Minibinder substitutions against Providencia MutT

This site asks a binder to handle two kinds of chemistry at once. Proline, leucine and tryptophan side chains offer a nonpolar surface, but they sit among threonines, glutamines, charged groups and loop backbone. Covering that surface risks stripping water from polar atoms without giving them new partners. The target is the mutator protein MutT from Providencia, possibly one domain of it, and the binder is a helical miniprotein of 63 residues.

Target sequence: MAKFFPVKRQEEGKIMSNPQYVVVGVGVLITNRQGQILVGKRSSKHAPYWSIFGGHVDPGESFEACAIREIKEEIGIDITSPTVFGISNNVETFRQEGKHTVSICMHVEYNGTVAPQIMETDKCENLLWISPTDPLPEPHFEASRNAIDLWLTQRFYHQPI

Starting binder: MRELTPEEQRAVDRGRRFLAANGLGEEMLDAFSRLAAYLFPRGRELTEADAEAFLERYRRFAR

All structures and changes in binding described here come from computation, and no measurement has confirmed them.

The binder presents helix 2, helix 3 and the loop between them to the target's helix around L152 and its loops around Q34 and P132. Every substitution is in the binder. Each mutant is made from, and compared with, the working design, which is the best so far and initially the starting binder.

The first mutant is L35R/R60E. L35, on helix 2, lies against target P132 and L152, and R60, on helix 3, forms a salt bridge with target D149. The pair is predicted to weaken binding, and no reliable bound structure emerges. Either a charge on the nonpolar patch or an acid facing D149 could be responsible, so the starting binder stays.

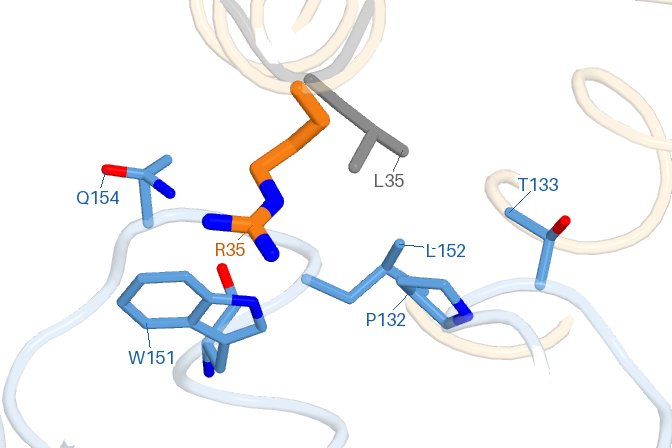
L35R overlaid on the working design's pose near target P132, W151 and L152, with the old side chain gray, the new one orange and target residues blue. Here and below, any dashes link polar atoms that lie close in one sampled model; the text goes by what most predictions agree on, which may be fewer bonds.

A53N lengthens a helix 3 residue that only grazes target T133. Predicted binding is stronger, and this mutant becomes the working design. The asparagine hydrogen-bonds to the backbone of T133 and rests against target P135. Its amide probably helps by reaching a polar group on the loop that a methyl cannot satisfy.

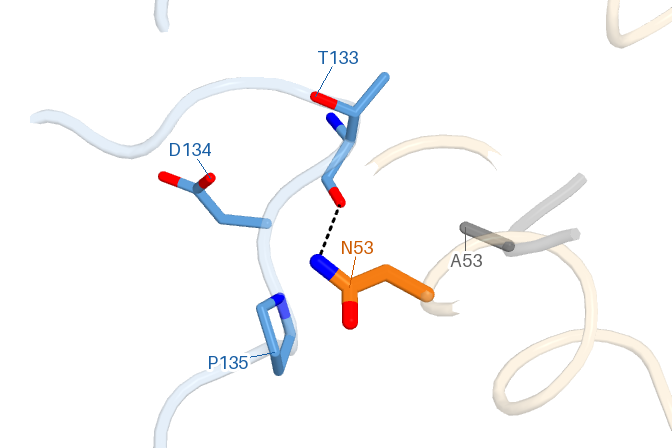
A53N beside target T133, D134 and P135.

A31I puts a branched side chain on helix 2 where alanine touches target T153. This is predicted to impair binding and is dropped. Isoleucine still meets T153, but binder M28 loses that same threonine and binder L35 loses target L152. The added bulk seems to hold the neighboring side chains off the target helix.

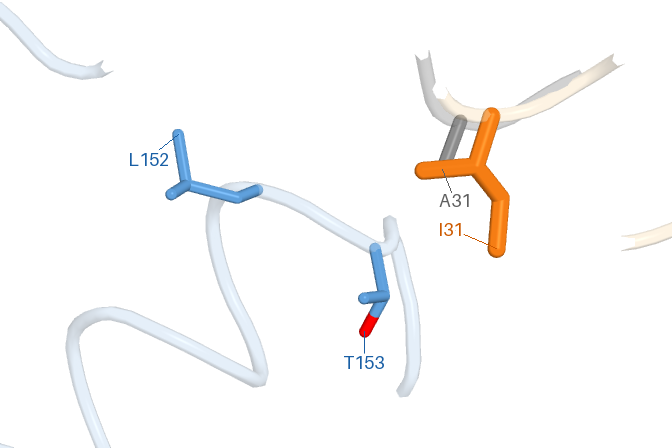
A31I next to target L152 and T153.

In L39I, the helix 2 leucine that sits on target P132 becomes its isomer. Predicted binding is weaker. Isoleucine only brushes P132 and T133, and although binder Y38 now reaches P132, binder L35 leaves target L152, binder R42 leaves target R33, and binder R57 loses its hydrogen bond to the P132 backbone. Branching close to the main chain apparently fits less well here, and leucine is retained.

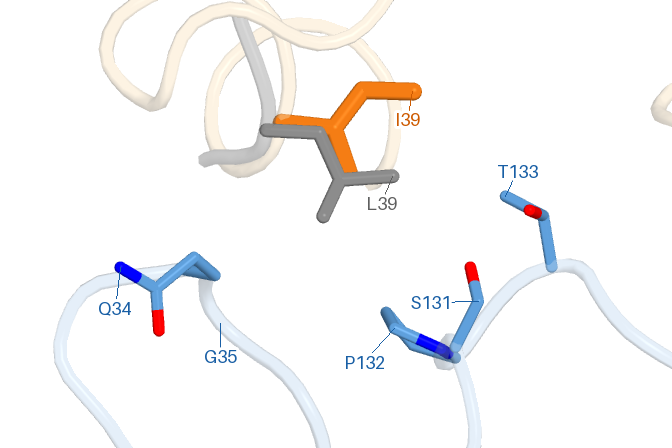
L39I with target G35, P132 and T133.

L39P replaces the same contact with target P132 by a proline. It is predicted to weaken binding greatly, leaving the binder without a dependable placement. Proline lacks both leucine's reach and a backbone NH, so it may distort the end of helix 2 as well as give up the contact.

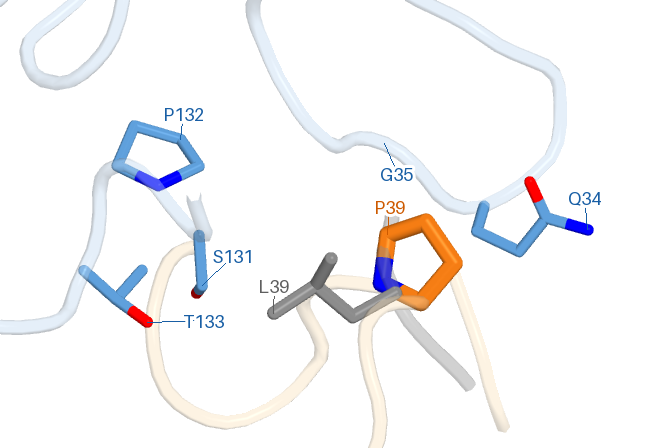
L39P with target G35, P132 and T133.

L35R/Y38S changes two helix 2 residues. In the working design, L35 covers target P132, T133 and L152, while Y38 lies against target G35 and W151. Predicted binding is far weaker, and the complex cannot be modelled with confidence. Losing an aromatic ring and charging its neighbor would remove much of the nonpolar contact, though this mutant does not separate the two effects.

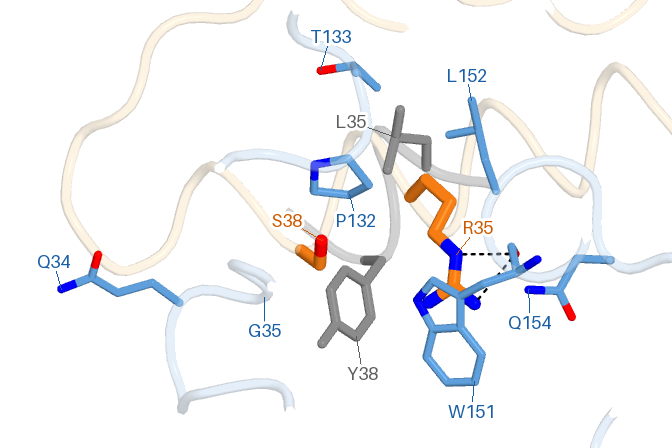
L35R/Y38S among target G35, P132, W151 and L152.

N53D turns the amide that bonds to the target T133 backbone and touches P135 into a carboxylate. The substitution is predicted to impair binding severely, with no trustworthy bound model. Aspartate has nearly the same shape, but it cannot donate a side-chain hydrogen bond and brings negative charge near target D134. Either difference could explain the result, and N53 stays.

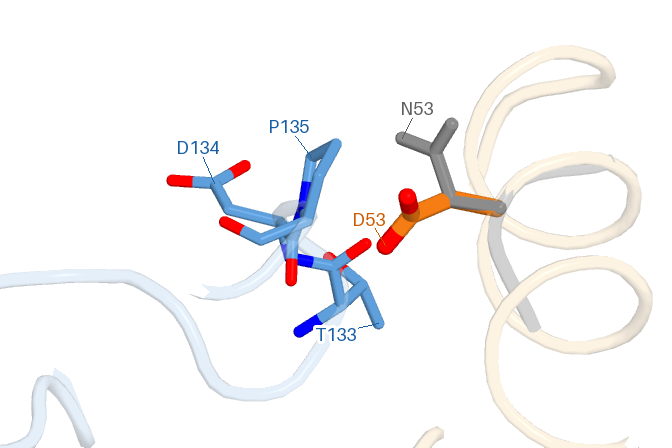
N53D overlaid on the working design's pose beside target T133, D134 and P135.

Next comes L35R alone, replacing the leucine on target P132, T133 and L152. It is predicted to weaken binding. The arginine hydrogen-bonds to the backbone of target W151 and lies along W151, L152 and Q154, leaving the P132 loop. Binder F54 and R57 gain contact with L152, and R57 pairs with target D149, but binder Y58 loses D149 and binder E27 loses its salt bridge to target R155. The new contacts apparently do not repay the lost fit. The larger predicted loss with L35R/Y38S suggests that Y38 contributes too.

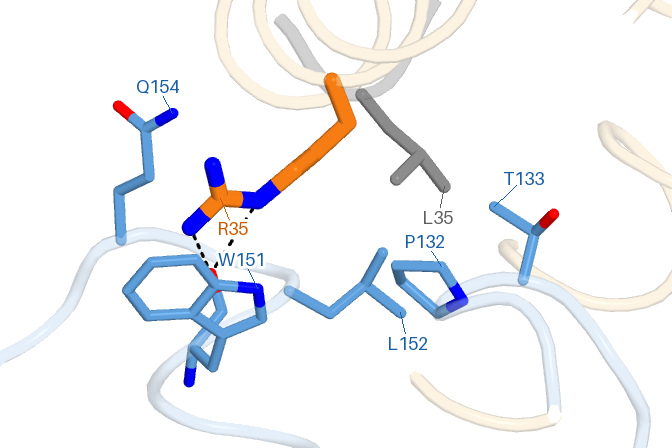
L35R among target P132, W151, L152 and Q154.

A31P/L35E alters the alanine on target T153 and the leucine on target P132, T133 and L152. Predicted binding is much weaker, and no convincing complex is found. A proline within helix 2 and a carboxylate on the nonpolar patch are both plausible causes.

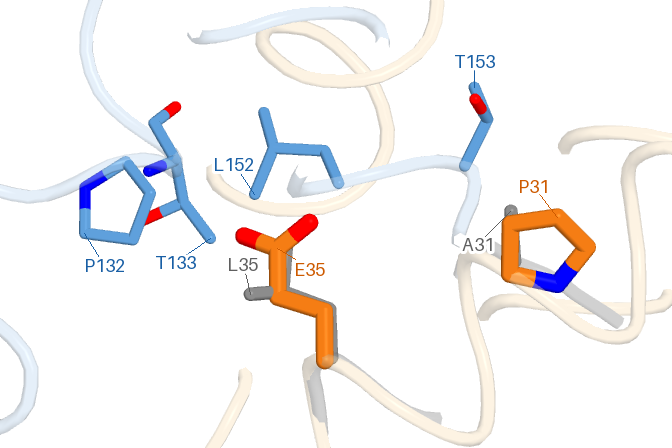
A31P/L35E facing target P132, L152 and T153.

A31Y/N53A enlarges the residue touching target T153 and removes the amide that meets target T133 and P135. Together they are predicted to impair binding sharply, and the binder's position becomes uncertain. Reverting N53 presumably surrenders its earlier gain, while tyrosine may crowd a spot where isoleucine already fared poorly. Their shares are unknown.

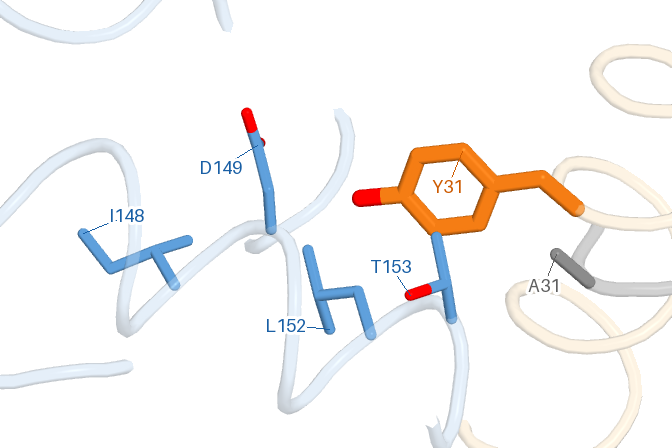
A31Y, from the A31Y/N53A mutant, near target D149, L152 and T153.

R42G removes a side chain from the binder's connecting loop, where arginine lies along target R33 and Q34 and forms a salt bridge with target E109. A large weakening of binding is predicted, without a reliable docked structure. Glycine can supply neither the charge nor the surface, and it may also loosen the loop.

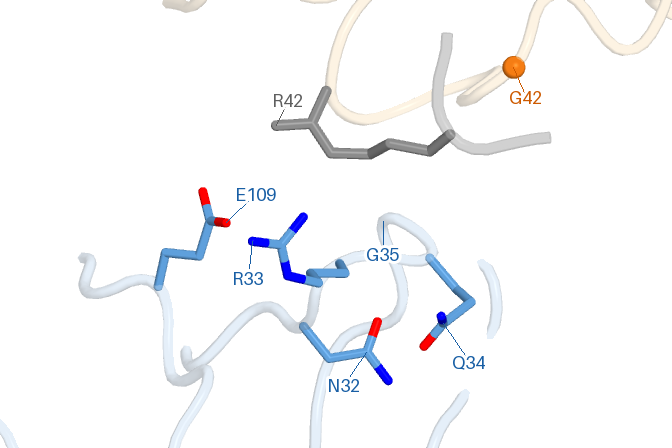
R42G near target R33, Q34 and E109.

L35F offers an aromatic ring in place of the leucine on target P132, T133 and L152. Predicted binding is weaker, so leucine remains. Phenylalanine touches the same residues and binder N53 gains contact with T133, but binder L39 comes off P132 and binder D50 no longer rests on T133. Size and shape evidently matter here along with nonpolar character, since the ring seems to displace its neighbors.

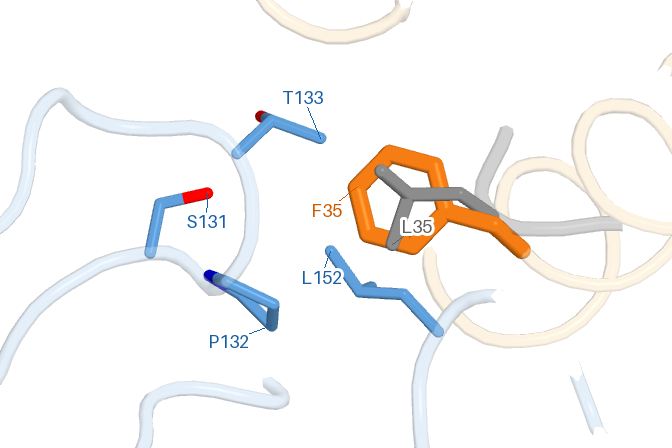
L35F against target P132, T133 and L152.

R44N shortens a loop residue that hydrogen-bonds to target S131 and T133. It is predicted to improve binding and joins A53N in the working design. The asparagine bonds to the backbone of target Q34 instead, while binder R34 loses its hydrogen bond to target Q154. The contacts alone do not explain the gain, although a short side chain may be less costly to hold in place than a flexible arginine.

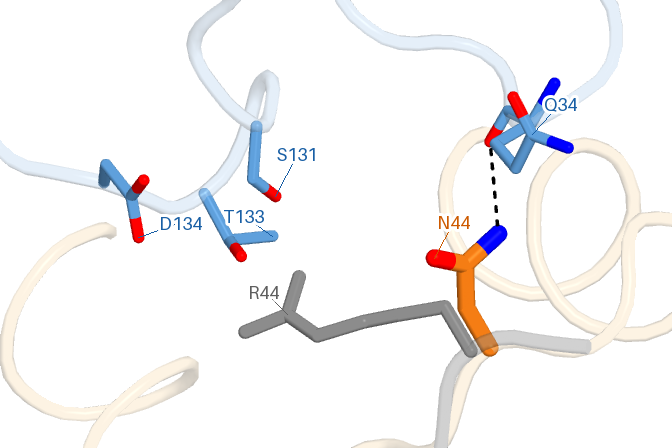
R44N among target Q34, S131 and T133.

M28P/Y58F changes both helices. M28, on helix 2, touches target T153, and Y58, on helix 3, hydrogen-bonds to target D149 and lies against D149 and T153. The mutant is predicted to bind far more weakly, has no well-defined placement, and is discarded. Proline could disturb helix 2 and phenylalanine gives up a hydrogen bond, but this pair alone cannot show which matters.

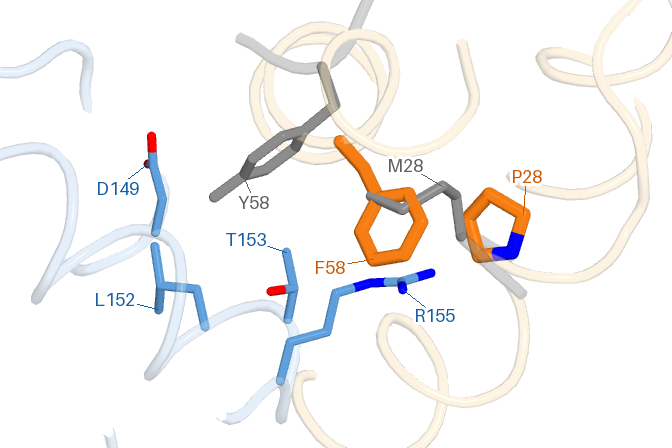
M28P/Y58F near target D149, L152 and T153.

R57N shortens the helix 3 arginine that bonds to the backbone of target D134 and stretches across target L136 and L152. Predicted binding is much weaker, with no credible bound arrangement. Asparagine can donate hydrogen bonds, but it is probably too short to reach the backbone while covering the leucines.

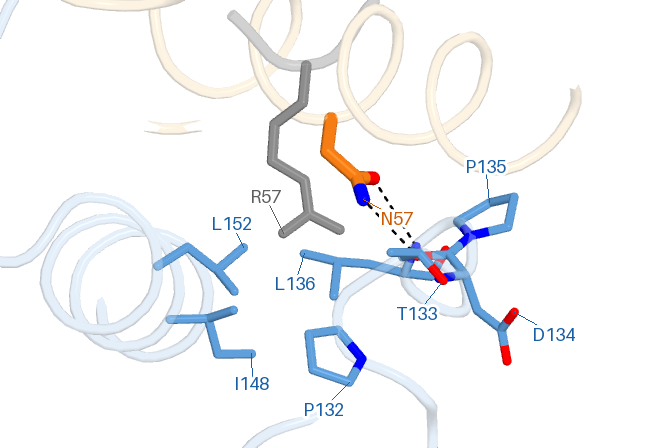
R57N near target D134, L136 and L152.

R42D reverses the charge of the residue that pairs with target E109 and flanks target R33 and Q34. This is predicted to impair binding greatly, and the model of the complex is unreliable. An acid would repel E109 and lacks arginine's reach. Together with the glycine result, this points to a need for the long, positive side chain.

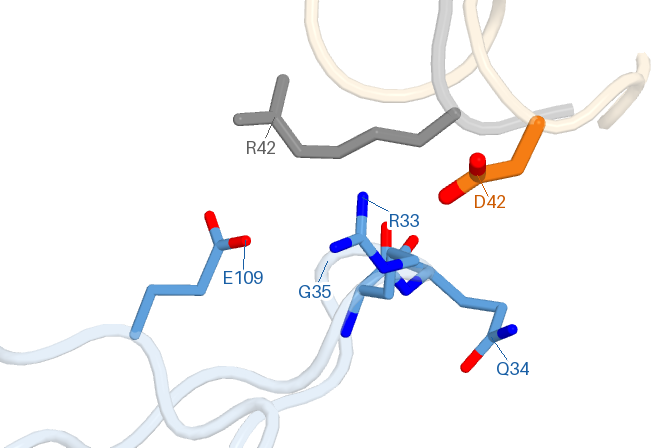
R42D overlaid on the working design's pose near target R33, Q34 and E109.

R42Q/N53F replaces both the arginine paired with target E109 and the asparagine bonded to the target T133 backbone. Predicted binding is far weaker, and again no firm placement results. Glutamine cannot make the salt bridge and phenylalanine cannot make the hydrogen bond, so either may contribute.

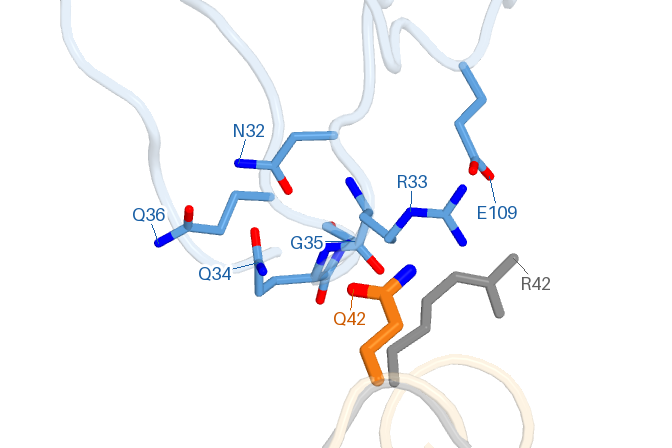
R42Q, from the R42Q/N53F mutant, overlaid on the working design's pose near target R33, Q34 and E109.

F40L/Y58F combines a change at a helix 2 position that has no lasting target contact with removal of the hydroxyl that bonds to target D149, on a ring touching D149 and T153. It is predicted to strengthen binding greatly and becomes the working design. L40 also makes no consistent contact, while F58 lies against D149, T153 and now L152. Binder R34 regains its hydrogen bond to target Q154, N44 adds one to target Q34, and R42 trades side-on contact with target R33 for a bond to its backbone. The ring may settle better without its hydroxyl, or L40 may adjust the binder's own packing and the adjacent loop. Neither substitution is tested alone, so the credit belongs to the pair.

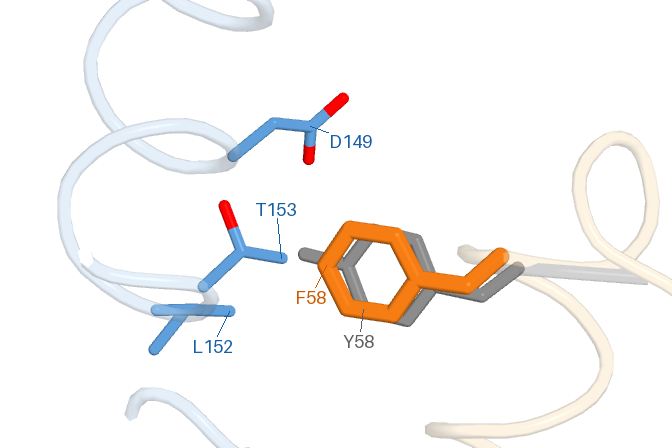
Y58F, from the F40L/Y58F mutant, against target D149, L152 and T153.

M28P alone replaces the methionine on target T153. Predicted binding is much weaker, and the substitution is not kept. Proline makes no sustained contact, binder F58 loses target D149 and L152, and binder N44 loses a hydrogen bond to target Q34, although binder R57 gains a salt bridge with D149. Such scattered changes suggest that a disturbed helix 2 shifts the whole interface. The proline could also account for the M28P/Y58F result.

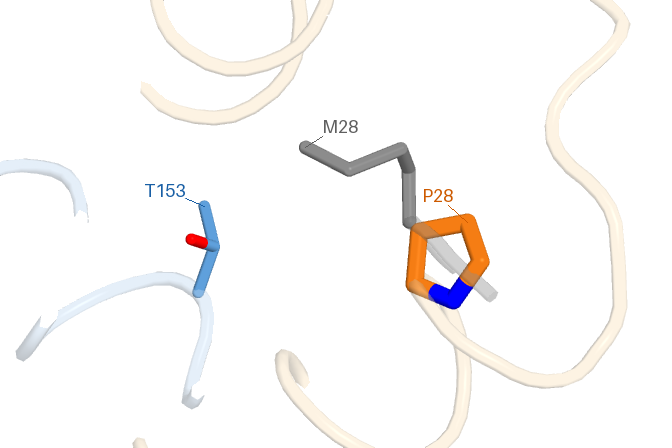
M28P beside target T153.

The best design overall is F40L/R44N/A53N/Y58F. Its interface is modelled with confidence, and its predicted binding is far stronger than that of the starting binder.

Final binder: MRELTPEEQRAVDRGRRFLAANGLGEEMLDAFSRLAAYLLPRGNELTEADAENFLERFRRFAR

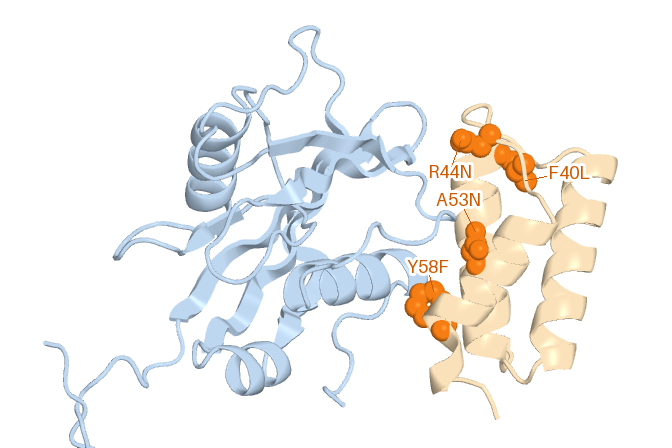
The final complex, with the target pale blue, the binder pale orange and the side chains that differ from the start as orange spheres.

For this target, the predictions favor a closely fitted nonpolar center. That means leucine at binder positions 35 and 39 over target P132, with L35 also reaching L152, and an aromatic ring at 38 against target G35. Target T153 is best met by a small A31 and by M28. Phenylalanine at 58, across target D149, L152 and T153, is favored in combination with L40.

Around that center, the predictions favor polar side chains of the appropriate length: arginine at 42 for target E109, arginine at 57 to span target L136 and L152 and bond to the loop backbone, and asparagines at 44 and 53 for target Q34 and the T133 backbone. They disfavor proline at 28 or 39, extra bulk at 31 or 35, isoleucine at 39, charge at 35, acids at 42 or 53, and shortening either R42 or R57.